# Editing a minibinder against a RelE/ParE family toxin

The starting design was a 71-residue helical minibinder that laid its second and third helices against a type II toxin-antitoxin system RelE/ParE family toxin from Bacteroidota. All structures were computed, and each edit's effect was inferred from prediction rather than measured.

Target sequence: MKFEIVELDEFSGVKASIYSVFIDDANTTLFDQFVQENETLYPDELGSILDRLEIIGHFTGAREHYFKLNEGTLGDGVCALYDSPDKKLRLYSIRYGSTCIVLGGGGNKNVRALQEDEKLKQENYLLRYISKKIT

Starting design: QSTRELLLELLRLIRSLEESGDFSEKSLERAQEAFFNFIQSAEEDPSFSRKDRNEAVIQFLNFVIRFGDNQ

This is the structural model for those sequences.
């Protein structure tokens, strides 16, 4: 399976550029998969995440408090953007300062173990690998 | 060093590693350090071209992906 980094023009703006991972076999991005998987059951929660991405790209840049560090299972550099206020969905990401954000996969926090598949595990590993710290 | 100079150092390093096929851990660490220096400089330089920054981000991250595929 081959991956490419692509910019999400709809969210990128003067304050930040936002990127996702394109998956050749699926002919789509991880971000688009996340949207498709959640738009029917979690439309308000997804809307909250999309609104925050718009704010990040066009108005504020990526502020640290928008994100939570992952539970430590995916590595030091991977954080998560959650919907507000109930935090039912999570979208994994890597931040480079306030101006560059790479989006990975995501999903429903409460059914994580049942919804994870080999592709999501590979995609989370990819984000960890990309975020690897330099000592 | 200027943001432009850091960009050129990053791109030159990536090209050199790709041409030599040097996918060692030390090579990745060198590329990541160059990228972090560039990104920090670009964030502090509001006049630096967003287009050039985006191209650099895409080139670096795709290099890292190719690096992982060769491990």
């Amino acid at each position: 399976m081959k991956f490419e980094i692509v910019e999400l023009d709809e969210f990128s703006g003067v304050k930040a550029s936002i990127y996702s991972v394109f998956i050749d076999d699926a002919n789509t991005t991880l971000f688009d998969q996340f949207v498709q998987e959640n738009e029917t059951l979690y439309p308000d929660e997804l809307g909250s995440i999309l609104d925050r991405l718009e704010i990040i790209g066009h108005f504020t840049g990526a502020r640290e408090h928008y994100f939570k560090l992952n539970e430590g299972t995916l590595g030091d550099g991977v954080c998560a953007l959650y919907d507000s206020p109930d935090k039912k969905l999570r979208l994994y990401s890597i931040r480079y300062g306030s101006t560059c954000i790479v989006l990975g996969g995501g999903g429903n926090k409460n059914v994580r173990a049942l919804q994870e598949d080999e592709k999501l595990k590979q995609e989370n590993y990819l984000l960890r690998y990309i975020s690897k710290k330099i000592t | 060093q200027s943001t432009r100079e850091l960009l050129l150092e990053l791109l030159r390093l990536i090209r050199s590693l790709e041409e030599s096929g040097d996918f060692s851990e030390k090579s990745l660490e060198r590329a990541q350090e160059a990228f972090f220096n560039f990104i920090q400089s670009a964030e502090e330089d509001p006049s630096f071209s967003r287009k050039d920054r985006n191209e650099a981000v895409i080139q670096f991250l795709n290099f890292v992906i190719r690096f992982g595929d060769n491990q």

On binder helix 2, Phe35, Phe36 and Ile39 gathered around target Tyr96, while Glu43 hydrogen-bonded to target Ser98. Helix 3 crossed the target's strands, with Asn54 bonding to target Glu7, Ser17 and Tyr19, and Val57, Ile58, Leu61 and Ile65 covering a surface that included target Phe3, Ile5 and Tyr19. Both helices also reached the target helix bearing Tyr129 and Ile134. Each mutant was made from the running best, initially this design, and compared with it.

## 1. E29R+Q32L

E29R+Q32L, on helix 2, was computed to be strongly unfavorable. Binder Glu29 had lacked a steady partner, while Gln32 had rested against target Ile134. The mutant could not be placed reliably, so its contacts offered no explanation, and neither edit could be blamed alone.

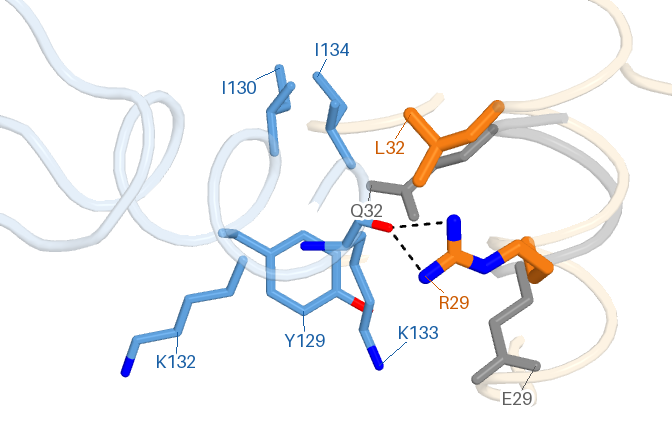
Q32L and E29R near target Lys133 and Ile134, with old side chains gray, new ones orange and target residues blue. Here and below, any dashes link polar atoms that lie close in one sampled model; only those that persist from model to model count as bonds in the text.

## 2. E33L

The helix 2 edit E33L was computed to be unfavorable. Neither glutamate nor leucine touched the target steadily. Elsewhere, binder Phe67 left target Tyr129, although other contacts formed. Replacing a charge with a hydrophobic group that found no partner may have carried a cost.

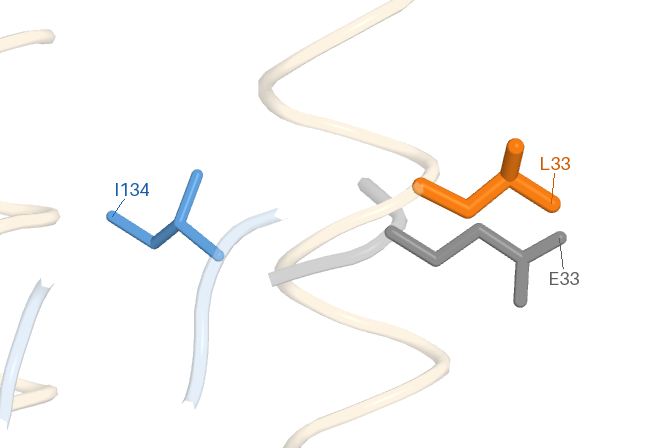
E33L shown with target Ile134.

## 3. E43K+G68A

Together, E43K+G68A were computed to be highly unfavorable. Binder Glu43 had hydrogen-bonded to target Ser98, including its backbone, whereas Gly68 on helix 3 had only grazed target Tyr129. No dependable pose emerged. Lysine's side chain cannot accept hydrogen bonds as glutamate's does, a plausible cause that was not tested separately.

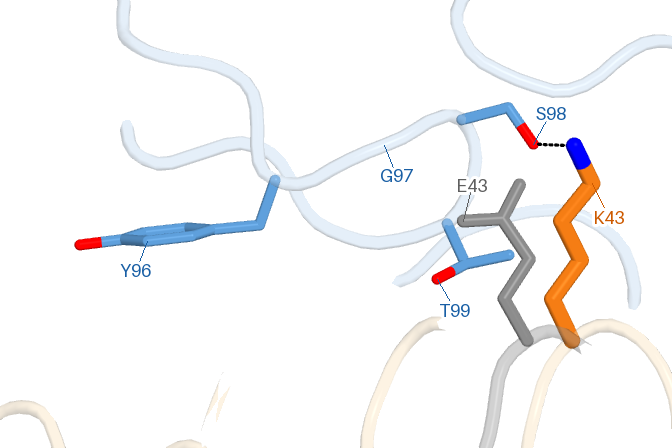
E43K beside target Tyr96, Gly97, Ser98 and Thr99.

## 4. F36H+I65V

F36H+I65V was computed to be favorable and became the running best. On helix 2, Phe36 had leaned on target Tyr96 and Ile134; histidine kept a flat ring but hydrogen-bonded to that tyrosine. On helix 3, the smaller Val65 retained target Ile5 and Leu126 while releasing Phe3. The new polar contact may have helped, but the edits shared the credit.

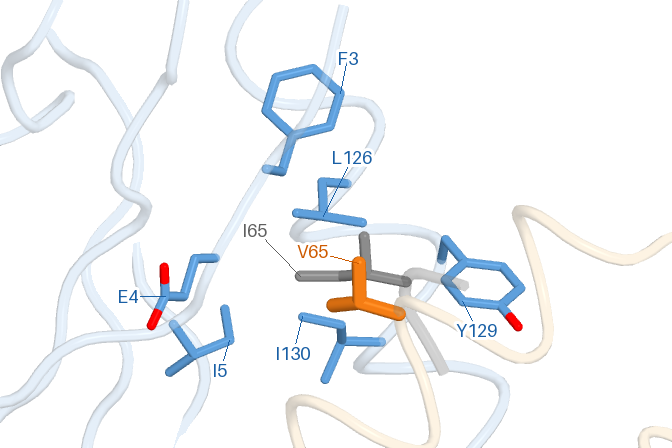
I65V among target Phe3, Ile5 and Leu126.

## 5. L28F

Enlarging a helix 2 side chain with L28F was computed to be unfavorable. Both leucine and phenylalanine lay against target Lys133, so the ring added no partner. Meanwhile binder Asn54 lost its bond to target Tyr19, and binder Ile58 left target Val6, suggesting that the bulk disturbed the seating of helix 3.

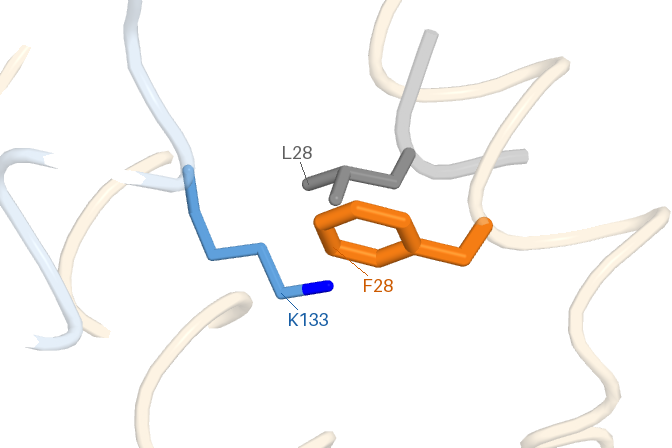
L28F next to target Lys133.

## 6. N54E+I58Q+F67W

The helix 3 mutant N54E+I58Q+F67W was computed to be strongly unfavorable. Binder Asn54 had bonded to target Glu7, Ser17 and Tyr19, Ile58 had covered target Ile5, Val6 and Tyr19, and Phe67 had brushed the target helix. The mutant's placement was uncertain. Charge repulsion near target Glu7 and a polar amide on a hydrophobic patch were both possible causes.

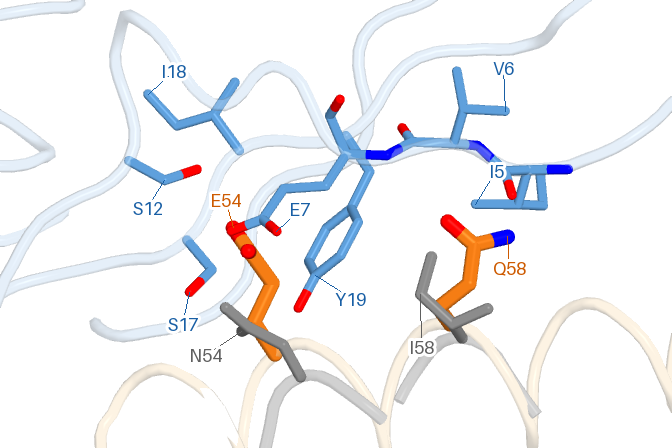
N54E and I58Q laid onto the earlier design's pose, near target Ile5, Glu7 and Tyr19.

## 7. A42T+N54S+G68I

A42T+N54S+G68I was computed to be favorable, and all three edits were carried forward. Thr42 on helix 2, like the alanine, made no steady contact. Binder Ser54 kept hydrogen bonds to target Glu7 and Tyr19, though not Ser17. Binder Ile68 packed against target Tyr129, replacing glycine's backbone hydrogen bond. Covering that ring with a hydrophobic side chain may have contributed, although no edit was isolated.

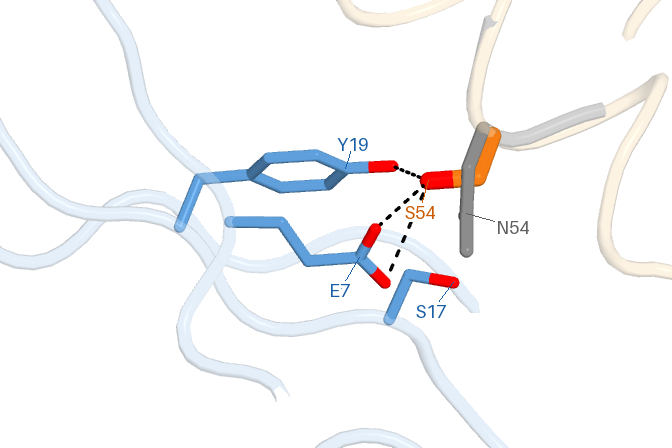
N54S facing target Glu7, Ser17 and Tyr19.

## 8. R50F

R50F, early in helix 3, was computed to be neutral and was not kept. Arginine had touched target Gly13, and phenylalanine reached Val14 in the same loop as well. Hydrogen bonds from binder Arg53 and Ser54 changed partners, so gains and losses may have cancelled.

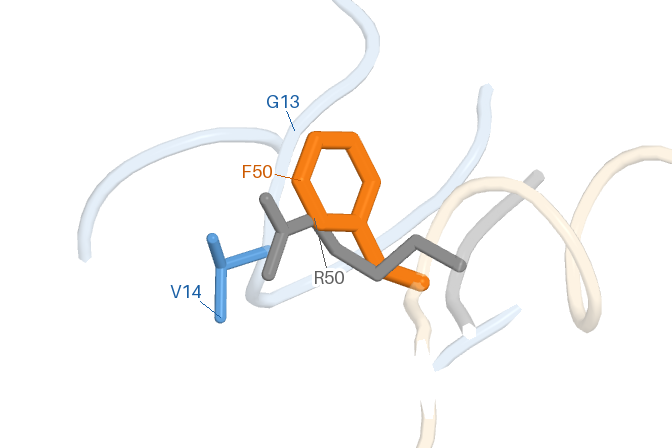
R50F beside target Gly13 and Val14.

## 9. L61K

The single edit L61K was computed to be severely unfavorable. Leu61, midway along helix 3, had sat against target Ile5, and the lysine mutant had no trustworthy pose. Pressing a charged amine onto this nonpolar strand surface would strip away its water without compensation, which probably explained the result.

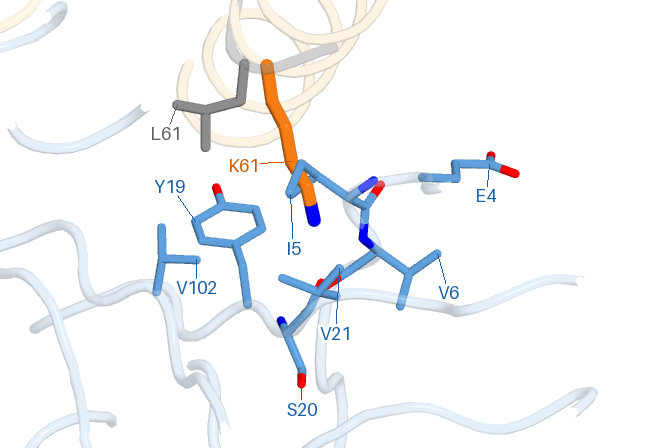
L61K laid onto the earlier design's pose, near target Ile5, Tyr19 and Val102.

## 10. R53P+D69E

For R53P+D69E, both on helix 3, the effect was computed to be strongly unfavorable. Binder Arg53 had hydrogen-bonded to target Thr99, whereas proline merely grazed target Tyr19. Binder Glu69 brushed target Lys2, where aspartate had made no steady contact. Proline lacks the backbone hydrogen that helps hold a helix together, making it the likelier cause.

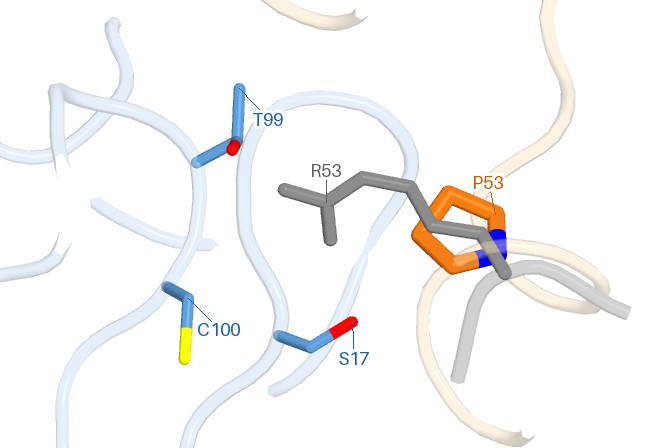
R53P near target Ser17, Thr99 and Cys100.

## 11. I58L+D69E

I58L+D69E was computed to be favorable and replaced the running best. Binder Ile58 had touched only target Tyr19, but leucine, which branches farther from the backbone, also reached target Ile5 and Val6. Binder Glu69 hydrogen-bonded to the backbone of target Phe3, which the shorter aspartate had not done. Either gain could have mattered, and the presence of D69E here strengthened the case against proline in mutant 10.

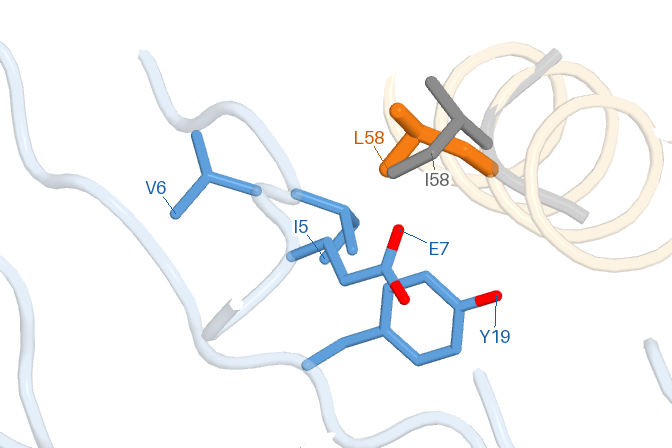
I58L against target Ile5, Val6 and Tyr19.

## 12. E25D+R53I+F67L

E25D+R53I+F67L was computed to make little difference, leaving the running best unchanged. Shortening Glu25 on helix 2 removed a salt bridge to target Lys133. Binder residue 53 went from touching target Thr99 to skimming Tyr19 and Cys100, while binder residue 67 exchanged a faint contact with target Lys133 for packing on Tyr129. None of the replaced side chains appeared indispensable, though compensation was possible.

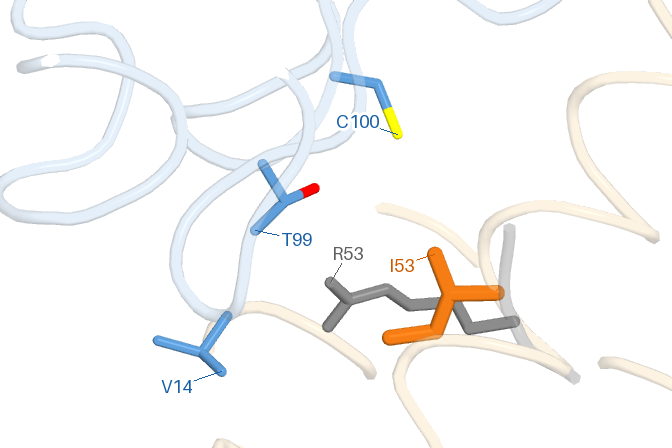
R53I near target Val14, Thr99 and Cys100.

## 13. V57L+E69R

On helix 3, V57L+E69R was computed to be highly unfavorable. Binder Leu57 touched target Tyr19 as valine had, but Arg69 lost glutamate's bond to the target Phe3 backbone. The binder shifted, and its Leu28 and Leu58 left target Lys133 and Val6, respectively. Either the added bulk or the charge reversal could have moved it.

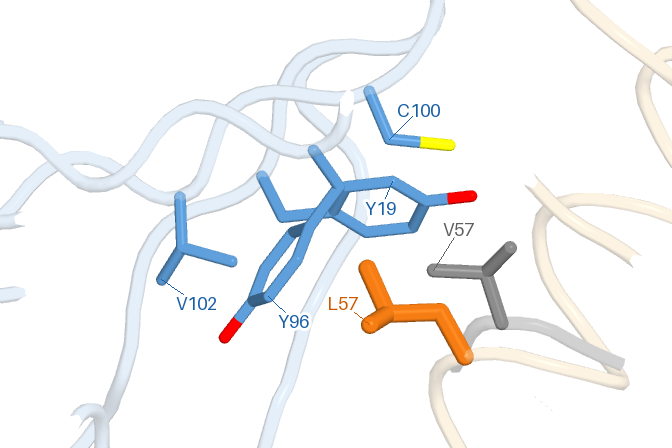
V57L among target Tyr19, Tyr96, Cys100 and Val102.

## 14. E25M+E69R

E25M+E69R was computed to be strongly unfavorable. Neither new side chain held a steady contact, so the salt bridge to target Lys133 and the bond to target Phe3 both disappeared. Mutant 12 had lost that bridge without net harm, whereas both mutants carrying E69R fared badly. This pointed toward Arg69, whose side chain cannot replace glutamate as a hydrogen-bond acceptor.

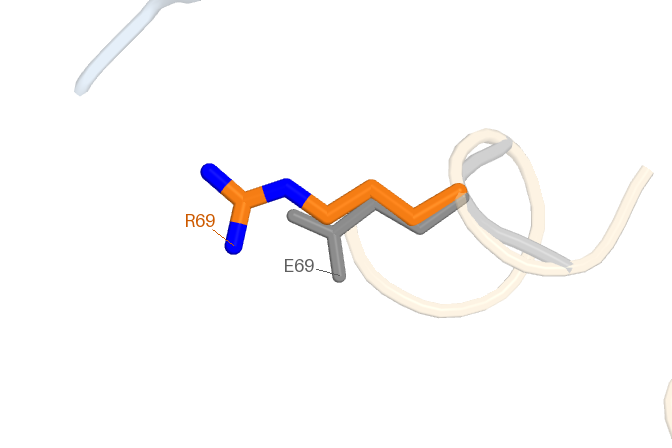
E69R with the old binder laid onto the new pose, and no target residue near enough to draw.

## 15. S54R

Made alone, S54R was computed to be unfavorable. Ser54 on helix 3 had hydrogen-bonded to target Glu7 and, through its own backbone, to target Tyr19. Arginine formed a salt bridge with that glutamate, but the tyrosine lost both its bond and its contact with binder Leu61. A compact polar residue seemed to suit this site better than a long one, even with complementary charge.

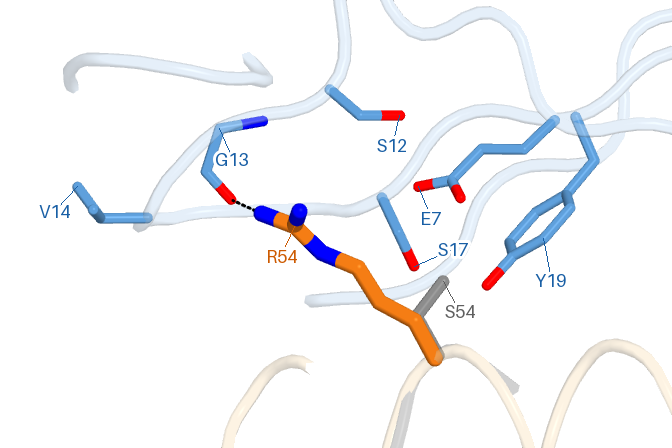
S54R facing target Glu7, Ser17 and Tyr19.

## 16. Q32R

Q32R, on helix 2, was computed to be favorable and was carried forward. Arginine preserved glutamine's hydrogen bond to the backbone of target Lys133 and added packing against target Ile134. Binder Val57, Val64 and Phe67 also gained contacts. Its long aliphatic stem and polar tip probably let arginine pack and bond at once, which the leucine in mutant 1 could not have done.

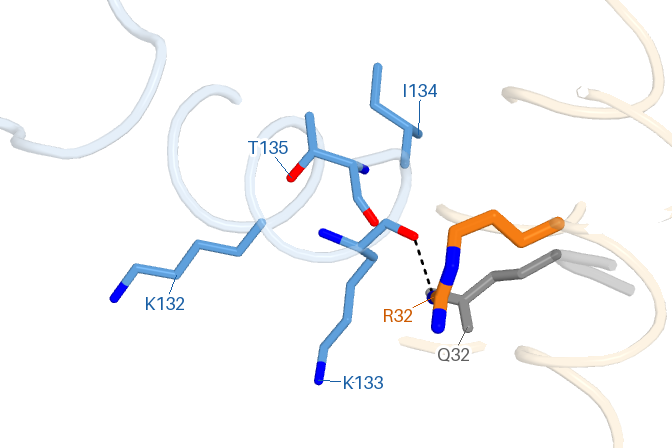
Q32R alongside target Lys133, Ile134 and Thr135.

## 17. V65A+I68L

The pair V65A+I68L, late in helix 3, was computed to be severely unfavorable. Binder Val65 had covered target Phe3 and Ile5, and Ile68 had covered target Tyr129 and Ile130. No reliable arrangement was found for the mutant. Both replacements were nonpolar, so lost volume or altered shape was a likelier cause than polarity.

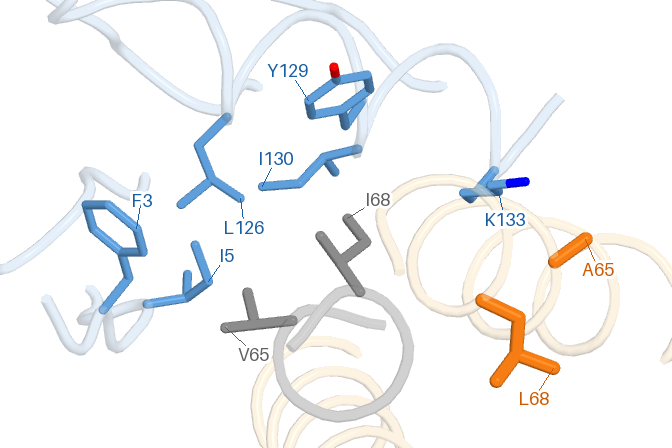
V65A and I68L laid onto the earlier design's pose, near target Phe3, Ile5, Tyr129 and Ile130.

## 18. F38A+V57F

F38A+V57F was computed to be favorable and became the running best. Position 38 on helix 2 had no steady target contact before or after, and binder Phe57 met target Tyr19 and Cys100, as valine had. Binder Phe35 gained target Cys100 and Ile134, while binder His36 switched its hydrogen bond from target Tyr96 to the Ile134 backbone. Removing one ring while adding another may have let the helices repack, but the edits were not separated.

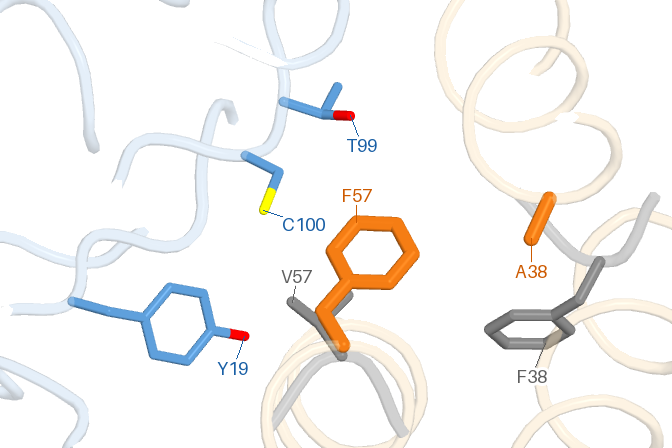
V57F and F38A with target Tyr19, Thr99 and Cys100.

## The final design and what the target wants

Mutant 18 was the overall best, computed to be far more favorable than the start. It carried Q32R+F36H+F38A+A42T+N54S+V57F+I58L+I65V+G68I+D69E.

Final design: QSTRELLLELLRLIRSLEESGDFSEKSLERAREAFHNAIQSTEEDPSFSRKDRSEAFLQFLNFVVRFIENQ

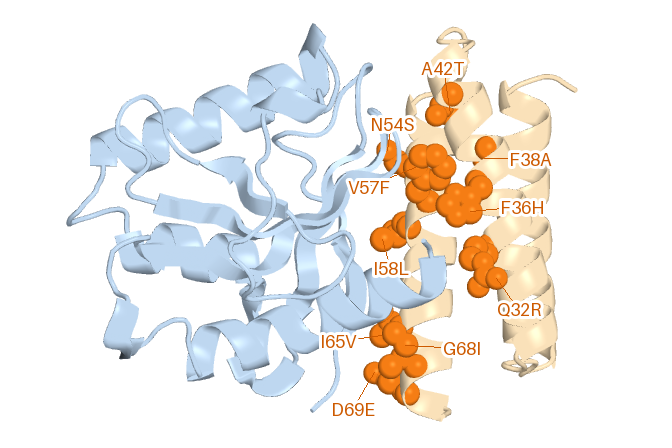
The final complex, with the target pale blue, the binder pale orange and side chains that differ from the start as orange spheres.

The predictions favored a hydrophobic stripe on binder helix 3, with Phe57, Leu58, Leu61 and Val65 covering the target strands around Phe3, Ile5, Val6 and Tyr19. Binder Phe60, Val64 and Ile68 extended it onto the target helix from Tyr129 to Ile134. On helix 2, they favored nonpolar Phe35 and Ile39 against target Tyr96, and side chains able to both pack and hydrogen-bond, Arg32 and His36, near target Ile134.

Around this core, they favored a small polar residue at binder position 54 facing target Glu7, and glutamate at position 43 by the target Ser98 loop. Glutamate also appeared preferable to arginine at position 69, although its bond to target Phe3 was absent from the final interface. Binder positions 50 and 53 seemed more tolerant.

The predictions argued against lysine at binder position 61, arginine at 54, phenylalanine at 28 and leucine at 33. Less directly, because the edits came in combinations, they also disfavored positive charge at 43 or 69, proline within helix 3, and shrinking Val65 while reshaping Ile68.